The target was the diguanylate cyclase DgcN from Anaerotignum propionicum, possibly just one domain of it. The site was a mostly helical surface that mixed hydrophobic side chains with polar and charged ones. The binder was a nanobody, numbered here sequentially rather than by an antibody scheme.

Target sequence: MNRNGFQVDLEREYADVSGLGVLYFDLNNLKETNDKYGHAAGDALLRRIADVLRLICAQLKHAKCYRVGGDEFVLLLTQSTREALKYCAEMFGDCMDNHNQNETLPCSVAVGQAYSEGPCNPEMLVSQADHAMYRCKQMMKDL

Starting nanobody: QVQLQESGGGLVQAGGSLRLSCAASGNTPILLAMGWYRQAPGKEREFVAAIRITGKAYYADSVKGRFTISRDNAKNTVYLQMNSLKPEDTAVYYCASFGGDYWGQGTQVTVSS

Folding the sequences together gives this model.
Amino acid sequence: MNRNGFQVDLEREYADVSGLGVLYFDLNNLKETNDKYGHAAGDALLRRIADVLRLICAQLKHAKCYRVGGDEFVLLLTQSTREALKYCAEMFGDCMDNHNQNETLPCSVAVGQAYSEGPCNPEMLVSQADHAMYRCKQMMKDL
Amino acid sequence: QVQLQESGGGLVQAGGSLRLSCAASGNTPILLAMGWYRQAPGKEREFVAAIRITGKAYYADSVKGRFTISRDNAKNTVYLQMNSLKPEDTAVYYCASFGGDYWGQGTQVTVSS
Repeated sequence: MNRNGFQVDLEREYADVSGLGVLYFDLNNLKETNDKYGHAAGDALLRRIADVLRLICAQLKHAKCYRVGGDEFVLLLTQSTREALKYCAEMFGDCMDNHNQNETLPCSVAVGQAYSEGPCNPEMLVSQADHAMYRCKQMMKDL
Repeated sequence: QVQLQESGGGLVQAGGSLRLSCAASGNTPILLAMGWYRQAPGKEREFVAAIRITGKAYYADSVKGRFTISRDNAKNTVYLQMNSLKPEDTAVYYCASFGGDYWGQGTQVTVSS
């Protein structure tokens, strides 16, 4: 789903829900990849992320995934728990690790998560996940 | 949507072996992670084994060393090899997708003394 569908869903389907989990994703080094290997290489990395997210959402009844920017994606999970959200993040990591073993150009993704058990403003929760993703991105650069 | 189908259950004598299969179908047939659970009559469902897409496996203490979980991604199938079976292993065995949202119908395993 795209940015417009994301904003509509946040306003309609996720307002004041309970058990809301957010995963926020950012593809590392997209500009560098495009500059060094061409836009086709960058597009292949983005498709890989999208494909993994679609696979995850197809296997969860209460998950939807969105592309919200050029290199940013969001997964929303409702009727969930903090542990279920953590498990979902781990499955994403497993899929990426498994895929990267077979590729010469590995796909590196920063991930942030946020969870609210009680009713919340979904836009604020997404912002929390975004900030957590940004901290993850900075730690990955320092390695 | 994912549909899961177990097979391979049956009656076996104590000390024997069975191999269960869980085949996935639907829009996204690849199993990201799968768990085996079992439920004996009048008891709560309990965890048996799980395997991630990476091949990493986890086992309940009661089955560790006797059961082996594996996967064949080309067939979208996960297996549970059950060796050294005991009467206590008698149950309906279910496979479930990660997150617990999709379950098979179950297959009966009966271990006689």

At the start, the binder's CDR1 loop lay around target L55 and Q59, CDR2 met the acidic E90 and D94, and CDR3 reached L60, K61, Y87 and M91. All structures and outcomes here were computed, and none was checked by experiment. Each round changed the best design so far, called the parent.

Round 1 changed the binder's L to W at position 32, S to T at 97 and Y to M at 102. L32 had touched target L55, I56, Q59 and C95, S97 had grazed Q59, and Y102 had rested on Q59 and K61. Modeling suggested that the trio loosened binding. No reliable pose emerged. Tryptophan may have been too bulky, but its effect was not isolated.

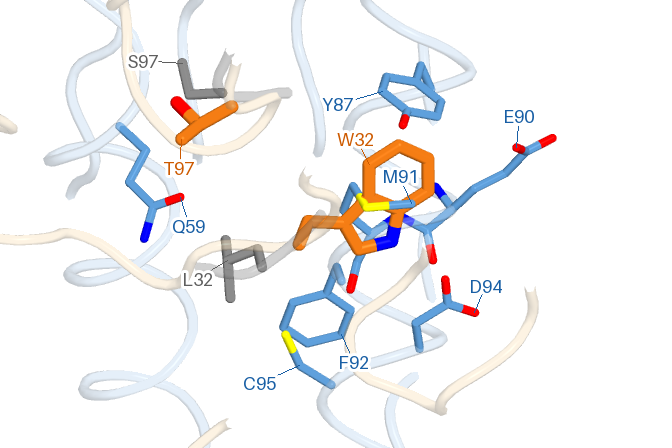
L to W at 32 and S to T at 97, overlaid on the parent's pose, with old side chains gray, new ones orange and target residues, including Q59, M91 and C95, blue. These views use one predicted model apiece and draw its polar contacts as dashes; only those that persist from model to model count as bonds in the text.

Round 2 changed D to G at position 101, where the aspartate had packed and hydrogen-bonded with target K61. The predicted effect was unfavorable, and the pose was uncertain. Glycine has no side chain, so it presumably gave up the bond to the K61 backbone.

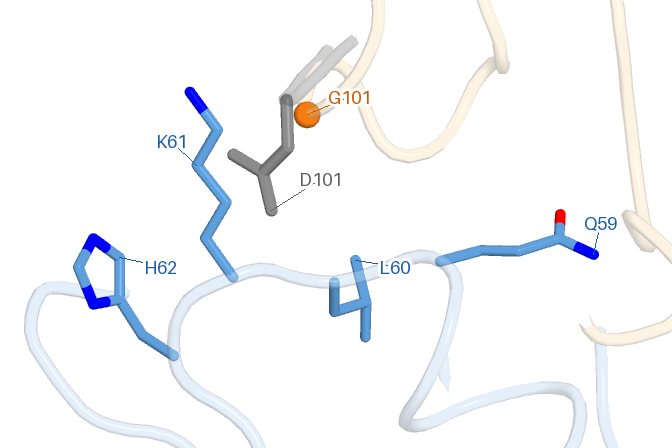
D to G at 101, overlaid on the parent's pose near target L60 and K61.

Round 3 changed P to G at position 29, a CDR1 residue with no lasting target contact. The variant was probably the stronger binder, and it became the parent. G29 only brushed target L55 and Q59, so the gain may have come from a more flexible loop.

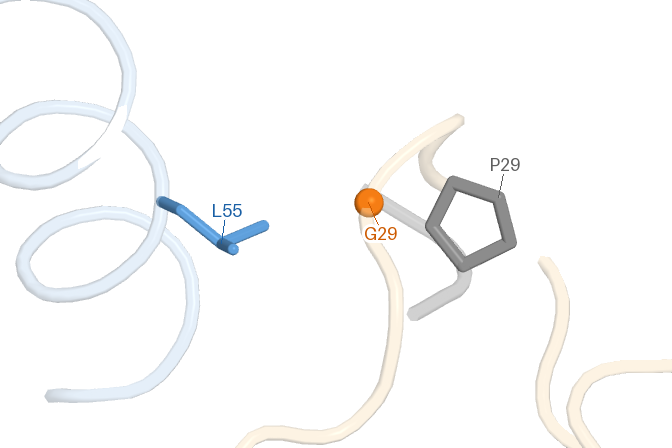
P to G at 29 near target L55, with the old binder overlaid on the new pose.

Round 4 changed G to R at position 99 and D to S at 101. G99 had skimmed target L60 and Y87, while D101 had leaned on L60 and bonded with K61. The model indicated much looser binding. It offered no dependable pose, and the two effects could not be separated.

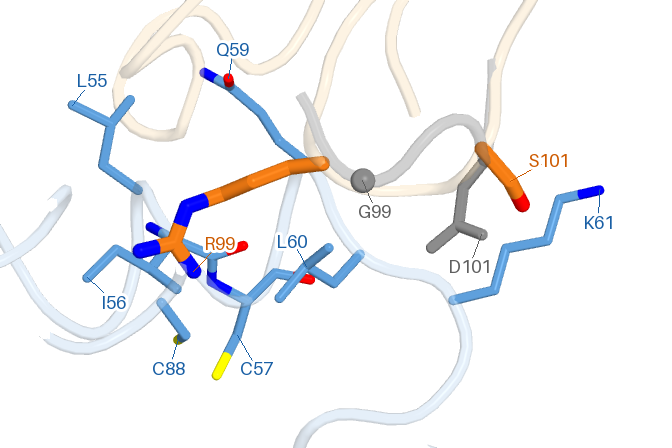
G to R at 99 and D to S at 101, overlaid on the parent's pose near target Q59, L60 and K61.

Round 5 changed F to I at position 98, whose ring had sat among target Q59, L60, Y87 and M91. The prediction was strongly unfavorable, with no clear placement of the binder. The smaller, branched isoleucine probably could not span this largely hydrophobic patch.

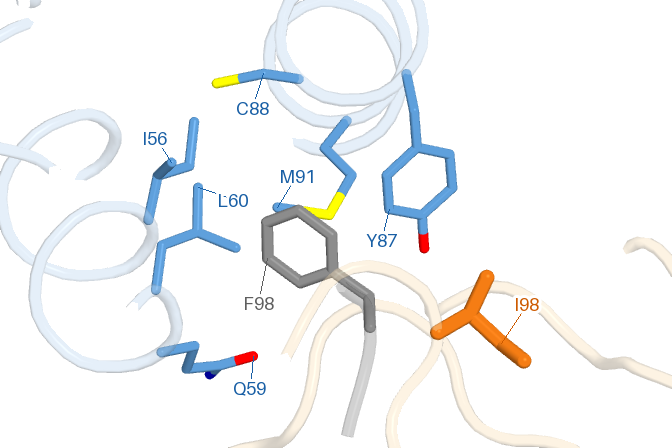
F to I at 98, with target L60, Y87 and M91.

Round 6 changed L to V at position 31, S to T at 97 and Y to R at 102. L31 and S97 had lightly touched target Q59, and Y102 had lain against Q59 and K61. This variant was probably a far weaker binder than the parent. Its pose was unresolved. Lost aromatic packing or crowding at 97 could have contributed.

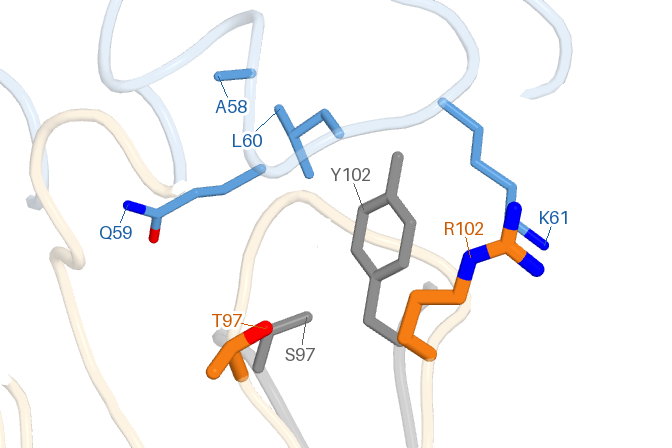
Y to R at 102 and S to T at 97, overlaid on the parent's pose near target Q59 and K61.

Round 7 changed D to R at position 101, the aspartate against target L60 and K61. Modeling pointed to much looser binding and gave no trustworthy pose. A long, positive side chain plausibly fitted poorly beside the lysine.

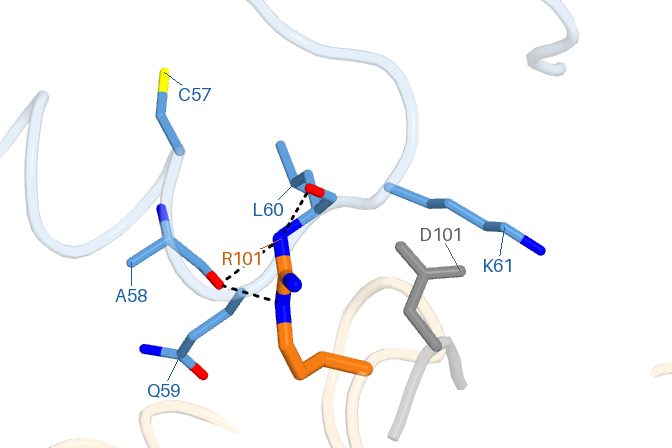
D to R at 101, with target L60 and K61.

Round 8 changed L to I at position 32, Y to E at 58 and G to R at 99. L32 had packed against target L55, I56, M91 and C95 and bonded to Q59 through its backbone. Binder Y58 had made no steady contact, and G99 had grazed target L60 and Y87. The predicted effect was strongly favorable, and all three changes were carried forward.

I32 kept the leucine's contacts and added packing against Q59, R99 lay against Y87, and E58 stayed off the interface. Elsewhere, binder V2 and S97 gained hydrogen bonds to the backbones of target A58 and Q59, respectively, and A33 met M91, although D101's backbone lost its bond to K61. The binder seemed to have settled more snugly, but no single change could take the credit.

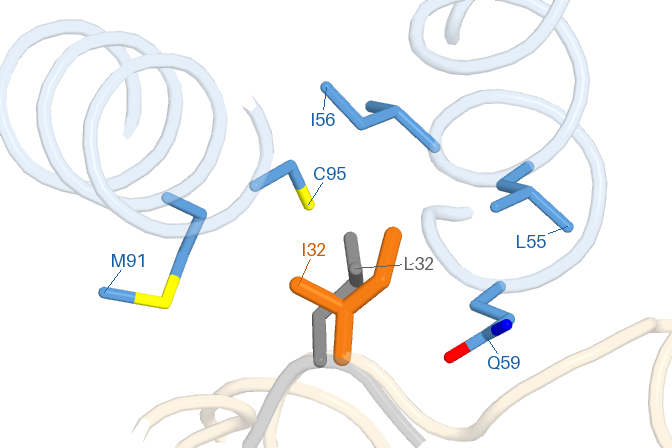
L to I at 32, with target L55, I56, Q59, M91 and C95.

Round 9 changed D to F at position 101, whose side chain had still bonded to the backbone of target K61. The variant was probably much the weaker binder. No firm pose was found. Phenylalanine cannot make that hydrogen bond, and its ring may also have been too large.

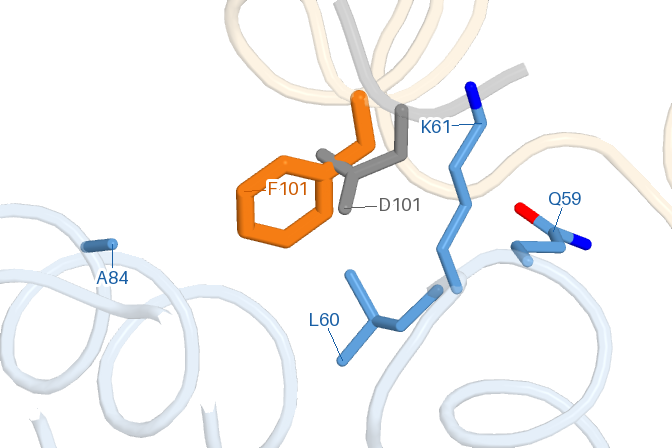
D to F at 101, with target L60, K61 and A84.

Round 10 changed L to D at position 31, which had made only glancing contact with target Q59. The model suggested that binding loosened greatly, and it left the pose uncertain. So faint a contact did not explain the loss; perhaps the charge disturbed the shape of CDR1.

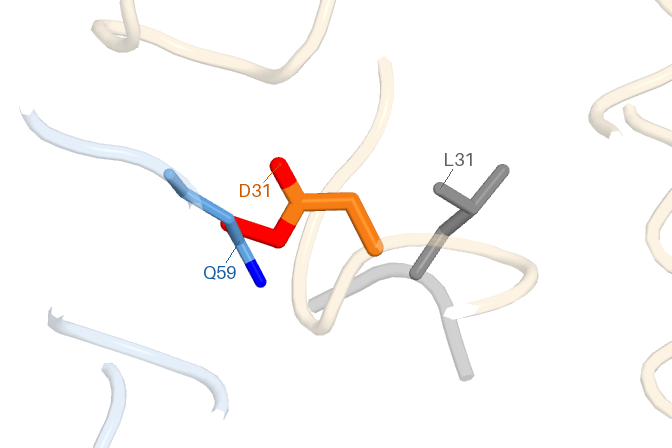
L to D at 31, with target Q59.

Round 11 changed S to R at position 97. The serine had nestled against target Q59 and bonded to its backbone. The computed effect was strongly unfavorable, with no convincing pose. Arginine likely lacked room where a small hydroxyl had fitted.

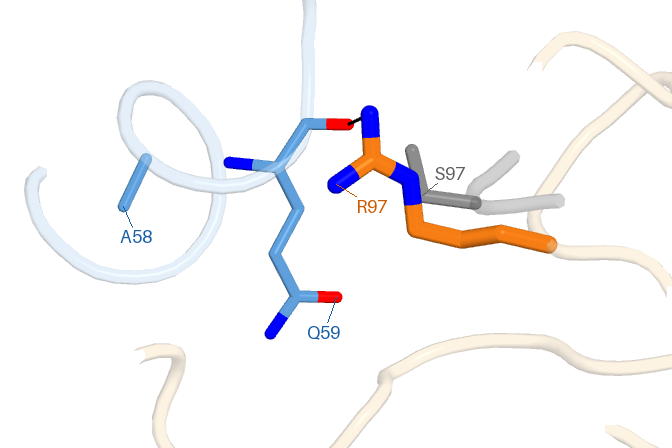
S to R at 97, with target A58 and Q59.

Round 12 changed S to K at position 97, replacing the same partner of target Q59. Against the parent, this was probably a far weaker binder. It could not be placed reliably either, consistent with a tight space that suited a short hydrogen-bonding side chain.

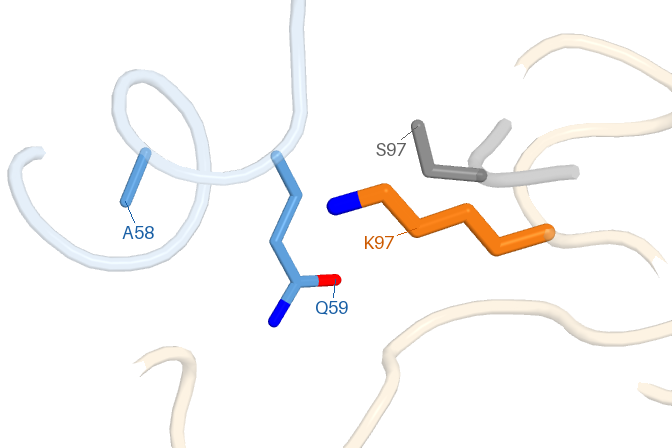
S to K at 97, with target A58 and Q59.

Round 13 changed T to W at position 28, R to I at 52 and F to L at 98. T28's backbone had bonded to target Q59, R52 had formed salt bridges with E90 and D94, and F98 had covered I56, Q59, L60, Y87 and M91. Modeling suggested far looser binding, without a settled pose. Losing the salt bridges and losing the ring were both plausible causes.

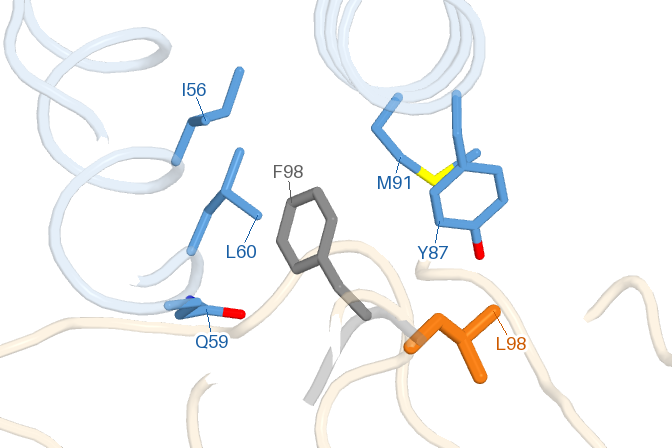
F to L at 98, overlaid on the parent's pose near target I56, L60, Y87 and M91.

Round 14 changed R to E at position 52 and R to Y at 99. R52 had paired with target E90 and D94, and R99 had rested on Y87. The prediction was strongly unfavorable, and no credible pose emerged. Glutamate was probably repelled by the two acids, though the tyrosine may have contributed.

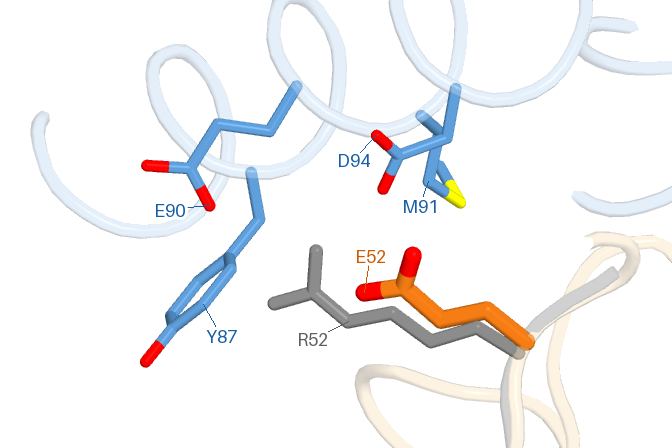
R to E at 52, with target E90, M91 and D94.

Round 15 changed I to F at position 53, which had packed against target D94, C95 and N98. The variant was probably a much weaker binder. F53 touched the same residues, but binder V2 and T28 lost their hydrogen bonds to target A58 and Q59, and A33 left M91. The larger ring may have levered the binder out of position.

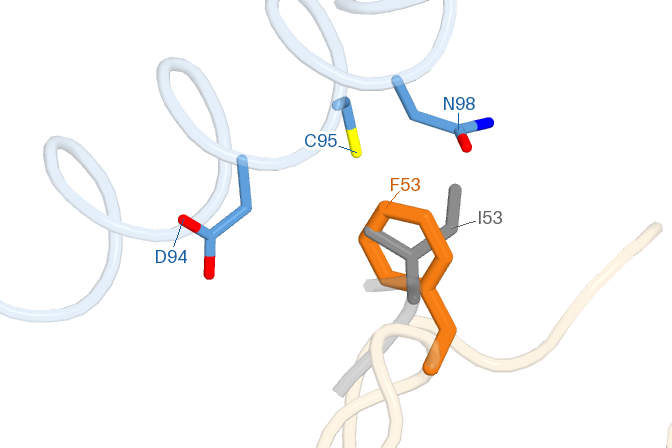
I to F at 53, with target D94, C95 and N98.

Round 16 changed L to V at position 31 and D to S at 101. L31 had brushed target Q59, while D101 had touched L60 and K61 and bonded to the K61 backbone. The modeled complex suggested tighter binding, and the pair entered the parent. Both new residues kept the old contacts, which left the gain unexplained. Each change had earlier appeared in a rejected combination, so the accompanying residues apparently mattered.

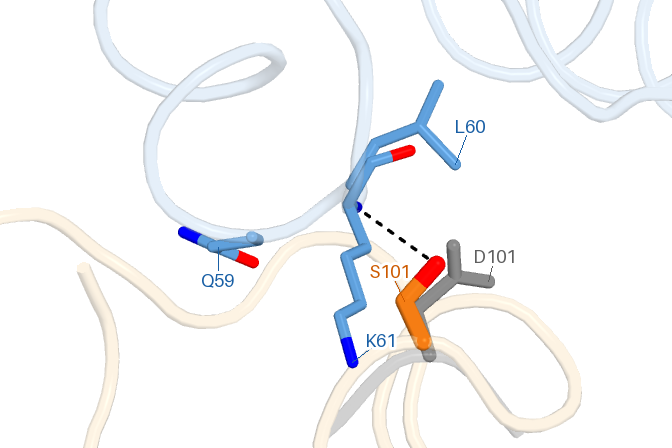
D to S at 101, with target Q59, L60 and K61.

Round 17 changed F to Y at position 98, S to R at 101 and Y to H at 102. F98 had filled the patch around target L60 and M91, S101 had bonded to K61, and Y102 had touched Q59 and K61. The predicted effect was strongly unfavorable, with no secure pose. Arginine at 101 was a likely contributor, given round 7, while the other two changes were never tried alone.

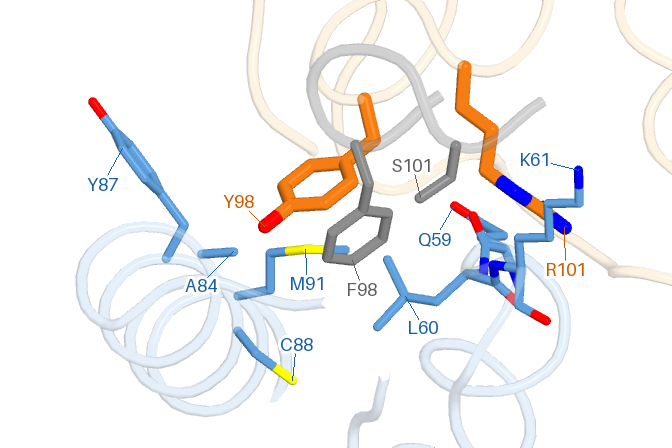
F to Y at 98 and S to R at 101, with target L60, K61, Y87 and M91.

The best design came from round 16 and carried G29, V31, I32, E58, R99 and S101. It had a confidently modeled interface and was predicted to bind far better than the starting nanobody.

Final nanobody: QVQLQESGGGLVQAGGSLRLSCAASGNTGIVIAMGWYRQAPGKEREFVAAIRITGKAEYADSVKGRFTISRDNAKNTVYLQMNSLKPEDTAVYYCASFRGSYWGQGTQVTVSS

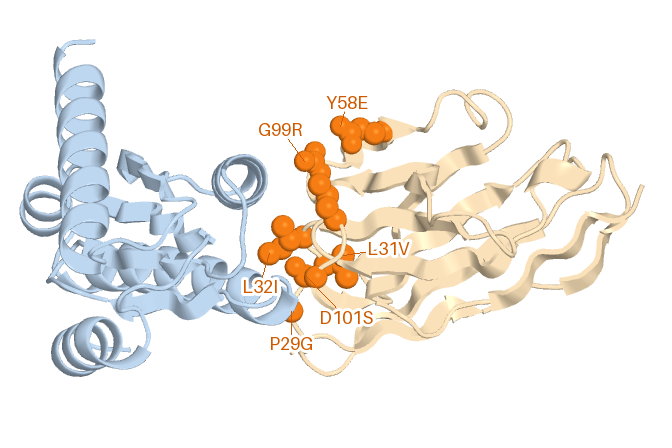
The final complex, with the target pale blue, the binder pale orange and side chains that differ from the start as orange spheres.

Overall, the predictions favored a hydrophobic center, with an aliphatic residue at binder position 32 against target L55, I56, M91 and C95, and phenylalanine at 98 against I56, L60, Y87 and M91. On the acidic side, they favored arginine at 52 for target E90 and D94, with a compact isoleucine at 53. Target Q59 was held by the backbones of binder I30 and I32, a small serine at 97 and packing from V2 and Y102. A short polar residue at 101 suited the backbone of target K61. Glycine at 29 helped, whereas arginine at 99, against target Y87, was accepted in only one of its two combinations. The changes to avoid, by these predictions, were large side chains at 53, 97 or 101, glycine at 101, aspartate at 31, loss of the ring at 98 and probably loss of the positive charge at 52.